Student: The target is a lipocalin-like domain-containing protein: MNQASIQGSWTHSFEEDQGDVQVYRPTHSFAFPPARGRDTLEFGEGGELIKQVPGPDDRPRSLRGNWTALGMNRFRLEGTMDAPGQVIEVVEQTTSVLKIRKI

The starting binder is a nanobody: QVQLQESGGGLVQPGGSLRLSCAASGFSVSDNVMSWVRQAPGEGREWVSVIGVFSDSTYYVDSVKGRFTIARDNVKNTLYLLMDSLKSDDTAVYYCAKFKVGYNYEDADYWGQGTQVTVSS

The two are predicted to dock like this:
């Protein structure tokens, strides 16, 4: 998997999560069931990362950070996660799904 | 300028059918996640159905599954809600909505004015 293949905007489809694998679907095309507090991860060209989270009043708030490819389907996410330097492993990716595991 | 206008509501008997239409202007229905939302008297808003950019990506609230169908006509730039086997509990004002990205249903970008559906015995 190369860096360009995870680019795009992905929204957490927590209804599909299994175990330690979190499922994301394309933000702009998937019919998400209504829910409060879905997180969105935007992997920008050039390593920019934007995470949108619900604020205290359910209005979206944006966190800005960076993502870096580490090889072997692993990525480091900076500036947007609870843990500094959170590493994720991409378990599966297609045009319609991104499945990740925090490691 | 984005506009959404609903039509097709009315008074029907239980077990009846209606087709609601939502004519859109200022954007393409085929490129956006669209939804139907209803509000019964004295109730909050309830997301009835959502259709993704690809037509096989759909959501229905449990109370309407198997009875309602969301669809779109890309040529007419129109969203539909086909309602069968209507029940008194379906009585509400129905709104067409364009979703704001990735968020709860209170964040819809644009709403129509609504169309009244009344199911009475």
């Amino acid at each position: 998997m190369n860096q360009a293949s995870i680019q795009g905007s992905w929204t957490h489809s927590f209804e599909e999560d299994q175990g330690d694998v979190q499922v994301y679907r394309p933000t702009h095309s998937f019919a998400f069931p209504p829910a409060r507090g879905r997180d969105t991860l935007e992997f920008g060209e050039g390593g920019e990362l934007i995470k949108q989270v619900p604020g205290p009043d359910d209005r979206p708030r944006s966190l800005r950070g960076n993502w870096t490819a580490l090889g072997m389907n692993r990525f480091r996410l900076e500036g947007t996660m609870d843990a500094p330097g959170q590493v994720i492993e991409v378990v599966e990716q297609t045009t319609s799904v991104l499945k990740i595991r925090k490691i | 300028q984005v506009q959404l206008q609903e039509s097709g509501g009315g008074l029907v008997q239980p077990g009846g059918s209606l087709r609601l239409s939502c004519a859109a202007s200022g954007f393409s229905v085929s490129d956006n996640v669209m939804s139907w939302v209803r509000q019964a008297p004295g109730e909050g808003r309830e997301w009835v159905s959502v259709i993704g950019v690809f037509s096989d990506s759909t959501y229905y609230v449990d109370s309407v599954k198997g009875r309602f169908t969301i669809a779109r006509d890309n040529v007419k730039n129109t969203l539909y809600l086909l309602m069968d086997s209507l029940k008194s509990d379906d009585t509400a004002v129905y709104y067409c909505a364009k979703f704001k990205v990735g968020y709860n249903y209170e964040d819809a970008d644009y709403w129509g004015q609504g169309t009244q559906v009344t199911v009475s015995s």

How does it sit on the target?

Tutor: The structures and binding effects discussed here are all predicted, not measured. Numbering runs sequentially along each chain, without an antibody scheme. The nanobody lies against a target loop. Binder Val33 in CDR1 and Val53 and Phe54 in CDR2 gather around target Ser29, with Val53 also making a backbone-to-backbone hydrogen bond to it. Binder Val50 touches target Ala31, whose backbone hydrogen-bonds with binder Ser57. Further along, binder Tyr59 rests against target Pro33 and Pro34, and framework Trp47 also meets Pro34. Each trial is compared with the parent sequence, meaning the best design so far.

Student: Is binding preserved, improved or reduced after changing binder Gly52 to Ala and Asp107 to Pro?

Tutor: Greatly reduced, in the prediction, with no reliable pose. Gly52 in CDR2 grazes target Ser29, Phe30 and Ala31, while Asp107 in CDR3 has no consistent contact. A methyl group might crowd the interface, or proline might distort CDR3, but the two effects cannot be separated.

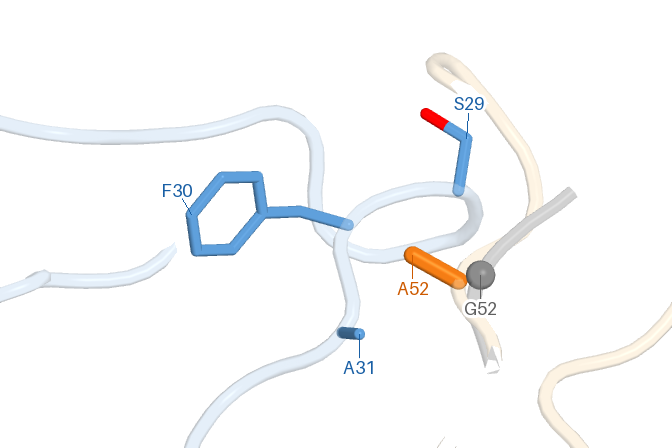
Gly52 to Ala is overlaid on the parent pose, with the old residue gray, the new one orange, and target Ser29, Phe30 and Ala31 blue. Dashes in these pictures mark polar contacts in a single prediction; the description keeps to bonds found in a majority of the models.

Student: Where does a variant with Val33 to Tyr and Tyr59 to Pro stand relative to the parent sequence?

Tutor: Far behind in predicted binding, and it cannot be placed with confidence. One replacement puts a large ring beside target Ser29, and the other removes the ring lying against target Pro33 and Pro34. Either could be responsible.

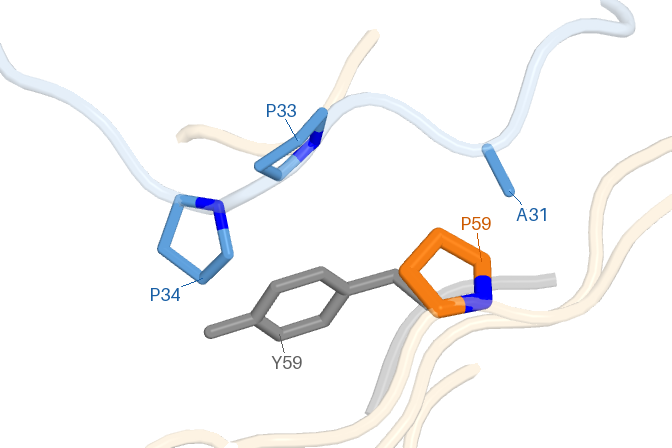
Tyr59 to Pro is overlaid on the parent pose beside target Ala31, Pro33 and Pro34.

Student: Would binder Val53 to Ile be expected to raise or lower binding?

Tutor: Lower it, most likely. Valine both touches target Ser29 and pairs with its backbone, whereas the isoleucine variant has no dependable pose. One extra carbon may be too much where the two backbones approach so closely.

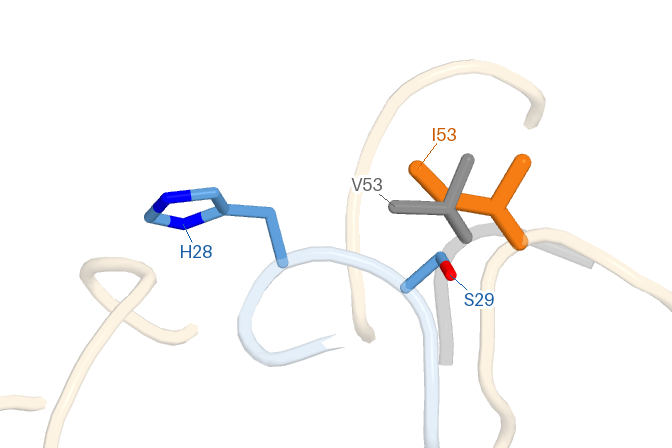
Binder Val53 to Ile appears with target His28 and Ser29.

Student: Predict the effect of Ser57 to Gln on complex formation.

Tutor: It is probably disfavoured, though that prediction carries some doubt. Serine's short side chain hydrogen-bonds to the backbone of target Ala31. Glutamine is also polar but may overshoot that partner; there is no trustworthy pose to check.

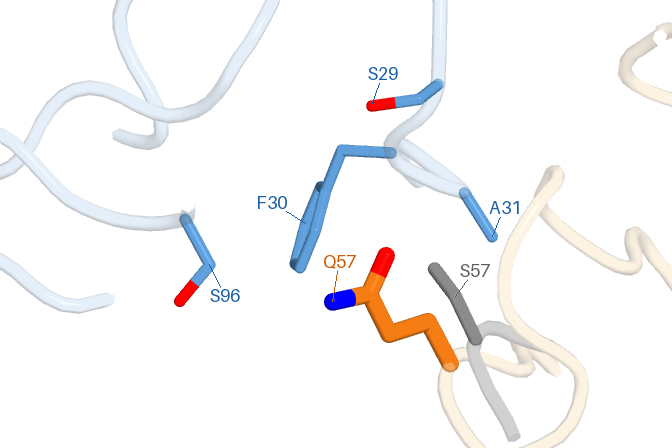
Ser57 to Gln is shown near target Ser29, Phe30, Ala31 and Ser96.

Student: Does a variant with Val33 to Ser and Tyr105 to Gly bind more tightly than the parent sequence?

Tutor: No; computed binding is much weaker, and the pose becomes uncertain. Serine changes the contact with target Ser29, while glycine removes a CDR3 ring that only brushes target Pro34. This trial alone cannot apportion the loss.

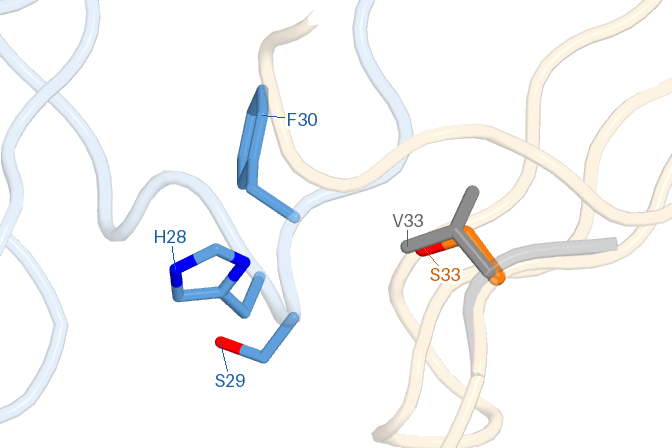
Val33 to Ser, from the paired variant, is overlaid on the parent pose by target His28, Ser29 and Phe30.

Student: With Val33 to Ser alone, is binding preserved, improved or reduced?

Tutor: Predicted binding is sharply reduced, again without a reliable pose. This replacement is therefore enough for a large loss even with Tyr105 intact. Valine's branched, nonpolar side chain may provide a fit against target Ser29 that a small hydroxyl cannot.

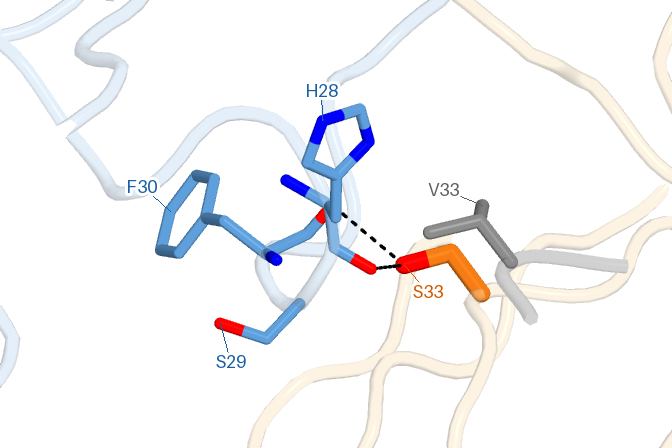
Val33 to Ser alone appears beside target His28, Ser29 and Phe30.

Student: Where does Tyr105 to Thr stand against the parent sequence?

Tutor: Ahead in predicted binding, so it is carried forward. Where tyrosine only skims target Pro34, threonine nestles against target Phe32 and hydrogen-bonds to Arg38 and the backbones of Pro33 and Ala35. Its own backbone also pairs with Ala35. Nearby, binder Tyr103 gains backbone hydrogen bonds with target Gly37 and Arg38, plus contact with Arg59. The smaller residue seems to let CDR3 settle along the target loop.

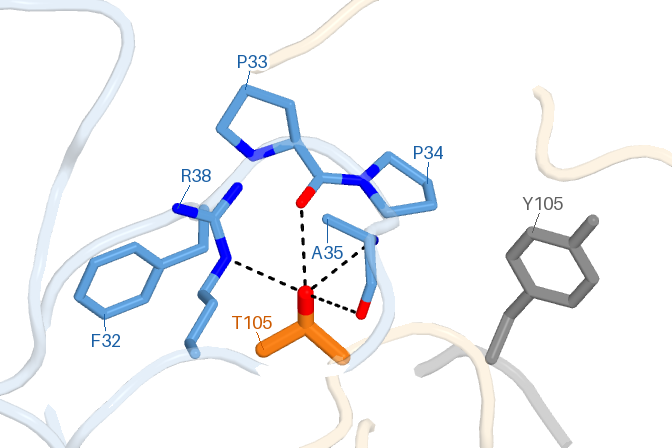
Tyr105 to Thr is shown with the earlier binder overlaid on the new pose, among target Phe32, Pro33, Pro34, Ala35 and Arg38.

Student: Would Val101 to Pro raise or lower binding relative to this new parent sequence?

Tutor: Raise it, according to the prediction, and proline is kept. Both residues lie against target Thr27 and His28, and binder Thr105 now also leans on target Arg38. Because proline restricts the backbone, it may hold CDR3 in a suitable shape.

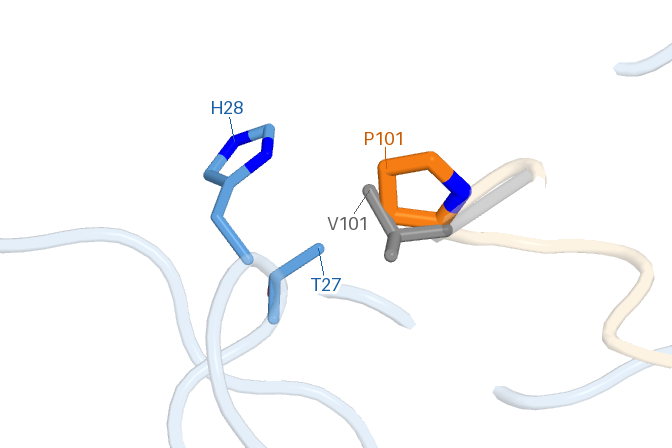
Val101 to Pro is drawn beside target Thr27 and His28.

Student: What is predicted for complex formation after Glu106 to Leu?

Tutor: It is disfavoured. Leucine keeps this CDR3 position's contacts with target Pro34, Ala35 and Arg36, including the backbone bond to Ala35, but loses the salt bridge to Arg36. Binder Tyr103 also loses its bond to target Gly37, and binder Thr105 its packing against Arg38. The negative charge appears to supply something that bulk cannot.

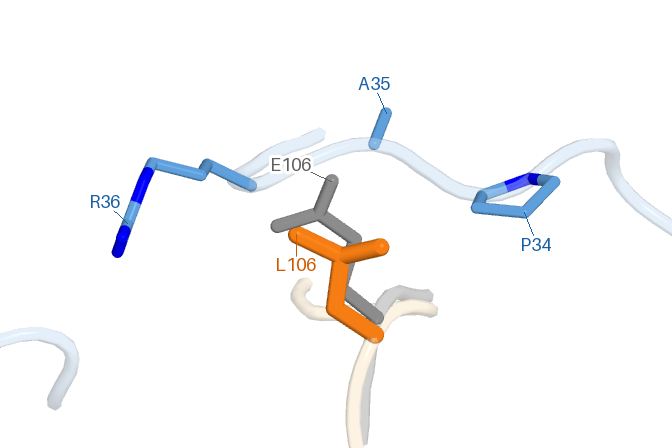
Glu106 to Leu appears with target Pro34, Ala35 and Arg36.

Student: Does Gly102 to Leu together with Tyr103 to Trp give tighter binding?

Tutor: No; modelled binding is far weaker, with no convincing pose. In the parent sequence, Gly102 lightly touches target Thr11, Thr27, Arg38 and Thr40, while Tyr103 fits against target Gly37, Val53, Pro54 and Pro60. Both replacements add bulk, and either might lift CDR3 away from its backbone partners.

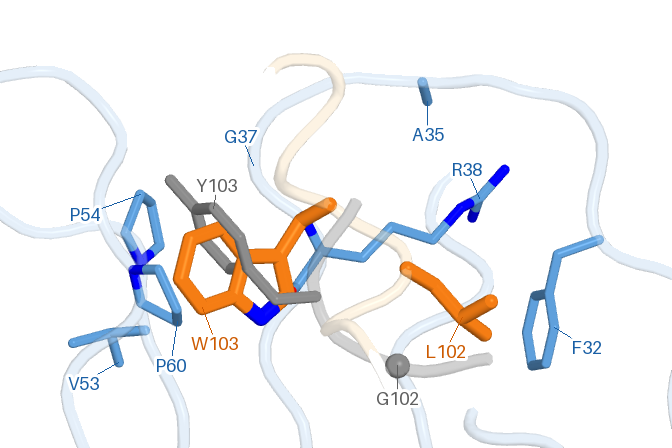
Gly102 to Leu and Tyr103 to Trp are shown with target residues including Gly37, Arg38, Val53, Pro54 and Pro60.

Student: Is binding preserved, improved or reduced following binder Val29 to Phe and Phe54 to Ser?

Tutor: Improved, by prediction, and both replacements join the parent sequence. Position 29 in CDR1 makes no lasting target contact before or after, and Ser54 only grazes target Ser29, which Phe54 rests against. These contacts do not explain the gain, and neither replacement can be credited alone.

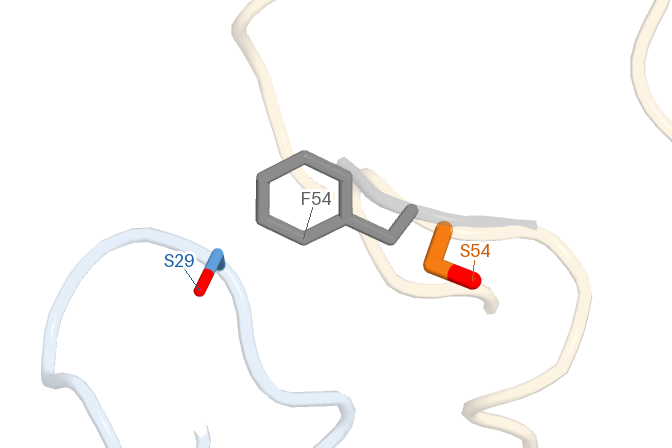
Binder Phe54 to Ser is drawn next to target Ser29.

Student: Where does a variant with Ile51 to Phe and Ser57 to Arg stand?

Tutor: Far behind the parent sequence in computed binding, with its placement unresolved. Ile51 in CDR2 has only marginal contact with target Ala31, while Ser57 bonds to that residue's backbone. Arginine may be too long, as suspected for glutamine, but phenylalanine could also disturb CDR2.

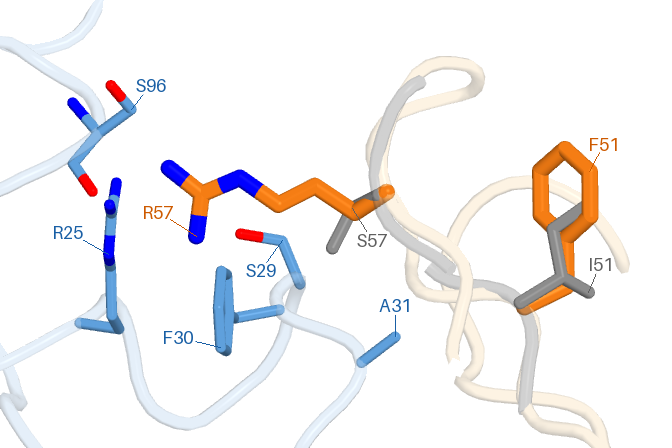
Ile51 to Phe and Ser57 to Arg are overlaid on the parent pose near target Arg25, Ser29, Phe30, Ala31 and Ser96.

Student: Should Val50 to Glu be expected to raise or lower binding?

Tutor: Lower it, most likely by a wide margin. Valine makes a nonpolar contact with target Ala31, and the variant finds no reliable pose. Burying a charge beside an alanine, which cannot offset it, is a plausible cost.

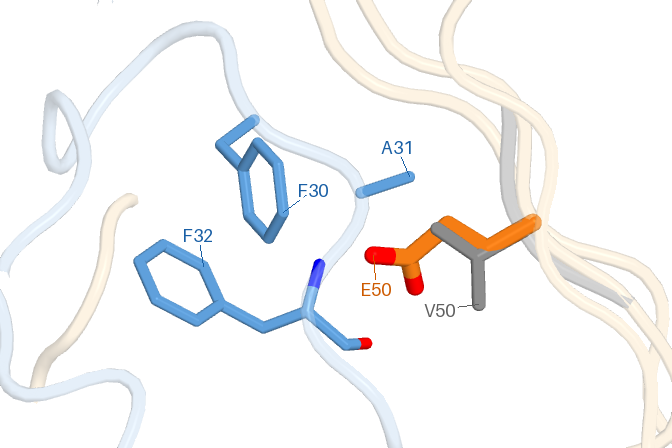
Val50 to Glu is overlaid on the parent pose beside target Phe30, Ala31 and Phe32.

Student: Predict how Thr105 to Asp affects complex formation.

Tutor: It is predicted to be strongly disfavoured. Aspartate keeps none of threonine's contacts with target Phe32, Pro33, Ala35 and Arg38. Binder Pro101 also loses contact with target His28, Tyr103 its bond to target Gly37, and Glu106 its contact with target Pro34. Despite the nearby arginine, this site seems to need threonine's hydrogen-bond donor and methyl group more than a negative charge.

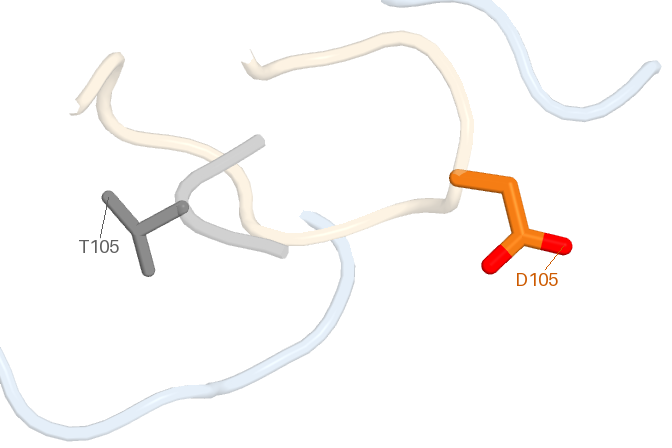
Thr105 to Asp is shown with the earlier binder overlaid on the new pose, where no target residue is near enough to draw.

Student: Does the Val33 to Ala variant bind more tightly than the parent sequence?

Tutor: No; it is expected to bind much more weakly. Alanine still touches target Ser29 and adds a backbone bond with His28, but the pose shifts. Binder Phe99 and Pro101 now meet target Phe32, while Pro101 leaves target His28 and Tyr103 loses its hold on target Gly37. Valine may act as a spacer that positions the binder, which would also fit the serine result.

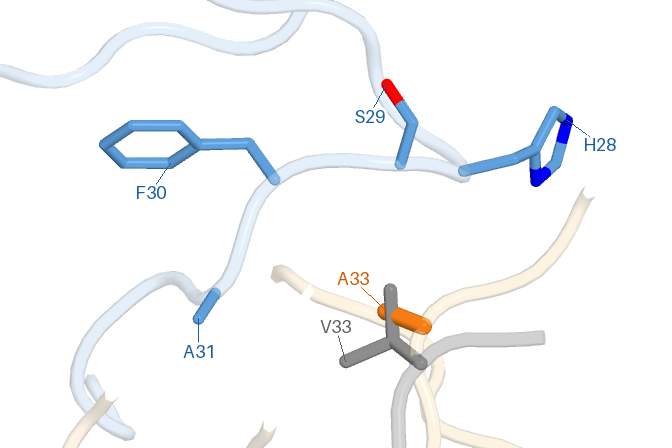
Val33 to Ala appears with target His28, Ser29, Phe30 and Ala31.

Student: Where does Thr105 to Tyr stand against the present parent sequence?

Tutor: Behind it in predicted binding. Tyrosine still contacts target Phe32 and Arg38, but threonine's hydrogen bonds disappear, and binder Tyr103 comes away from target Gly37. As the earlier reverse replacement suggests, a hydroxyl seems most useful here when held close to the backbone.

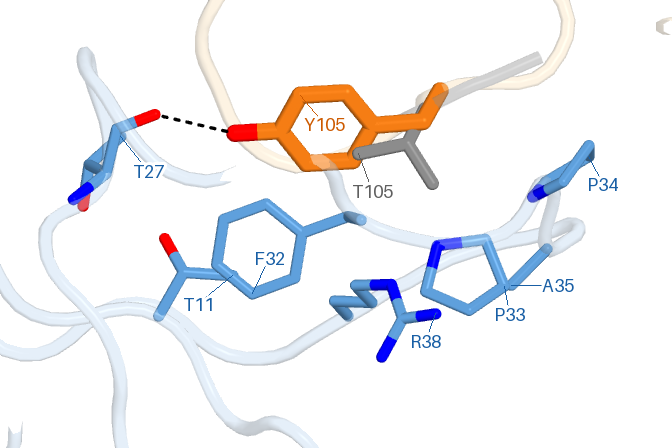
Thr105 to Tyr is drawn among target residues including Phe32, Pro33, Ala35 and Arg38.

Student: Would Val33 to Phe with Tyr59 to Phe raise or lower binding?

Tutor: Lower it greatly, in the prediction, leaving no dependable pose. Position 59 keeps a ring that could meet target Pro33 and Pro34, whereas position 33 grows considerably beside target Ser29. Crowding there is plausible, but the lost tyrosine hydroxyl cannot be ruled out.

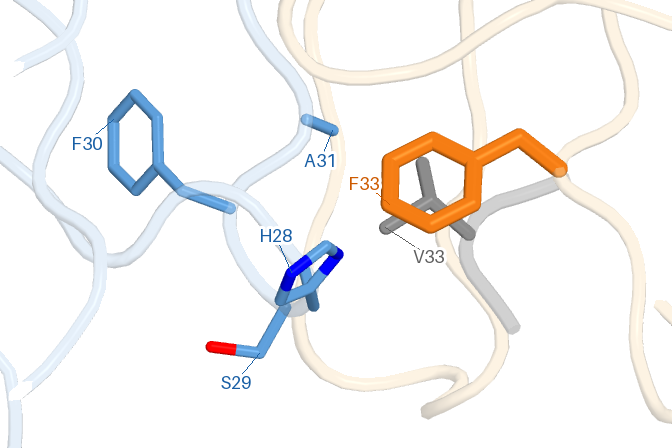
Val33 to Phe is shown beside target His28, Ser29, Phe30 and Ala31.

Student: Which design is best overall?

Tutor: The one carrying Val29 to Phe, Phe54 to Ser, Val101 to Pro and Tyr105 to Thr: QVQLQESGGGLVQPGGSLRLSCAASGFSFSDNVMSWVRQAPGEGREWVSVIGVSSDSTYYVDSVKGRFTIARDNVKNTLYLLMDSLKSDDTAVYYCAKFKPGYNTEDADYWGQGTQVTVSS

Its predicted binding is far better than the starting design's, and its interface is modelled with moderate confidence.

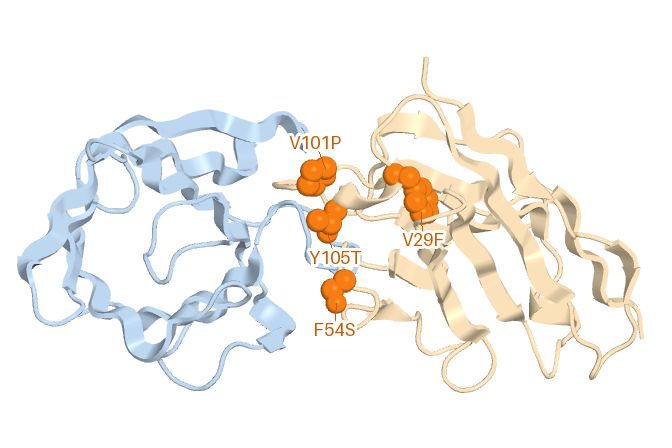
The whole final complex shows the target in pale blue and the binder in pale orange, with side chains that differ from the start as orange spheres.

Student: What does this target want from a binder?

Tutor: The predictions favour a binder that follows the target loop from Thr27 to Arg38 and hydrogen-bonds to its backbone. In CDR3, that means a compact hydroxyl-bearing residue, Thr105, with rigid Pro101 against target Thr27 and His28, and acidic Glu106 facing target Arg36. Binder Tyr103 pairs with the loop backbone while reaching target strand residues Val53, Pro54, Arg59 and Pro60. Elsewhere, they favour keeping valines at binder positions 33, 50 and 53, and probably a short polar serine at 57, while the rings of Trp47 and Tyr59 cover the target loop's prolines.

They argue against shrinking binder position 33, enlarging 53, placing an acid at 50 or 105, putting tyrosine at 105, or removing the charge at 106. Added bulk at 33, 51, 52, 102 and 103 also looks risky, although that evidence comes only from paired replacements.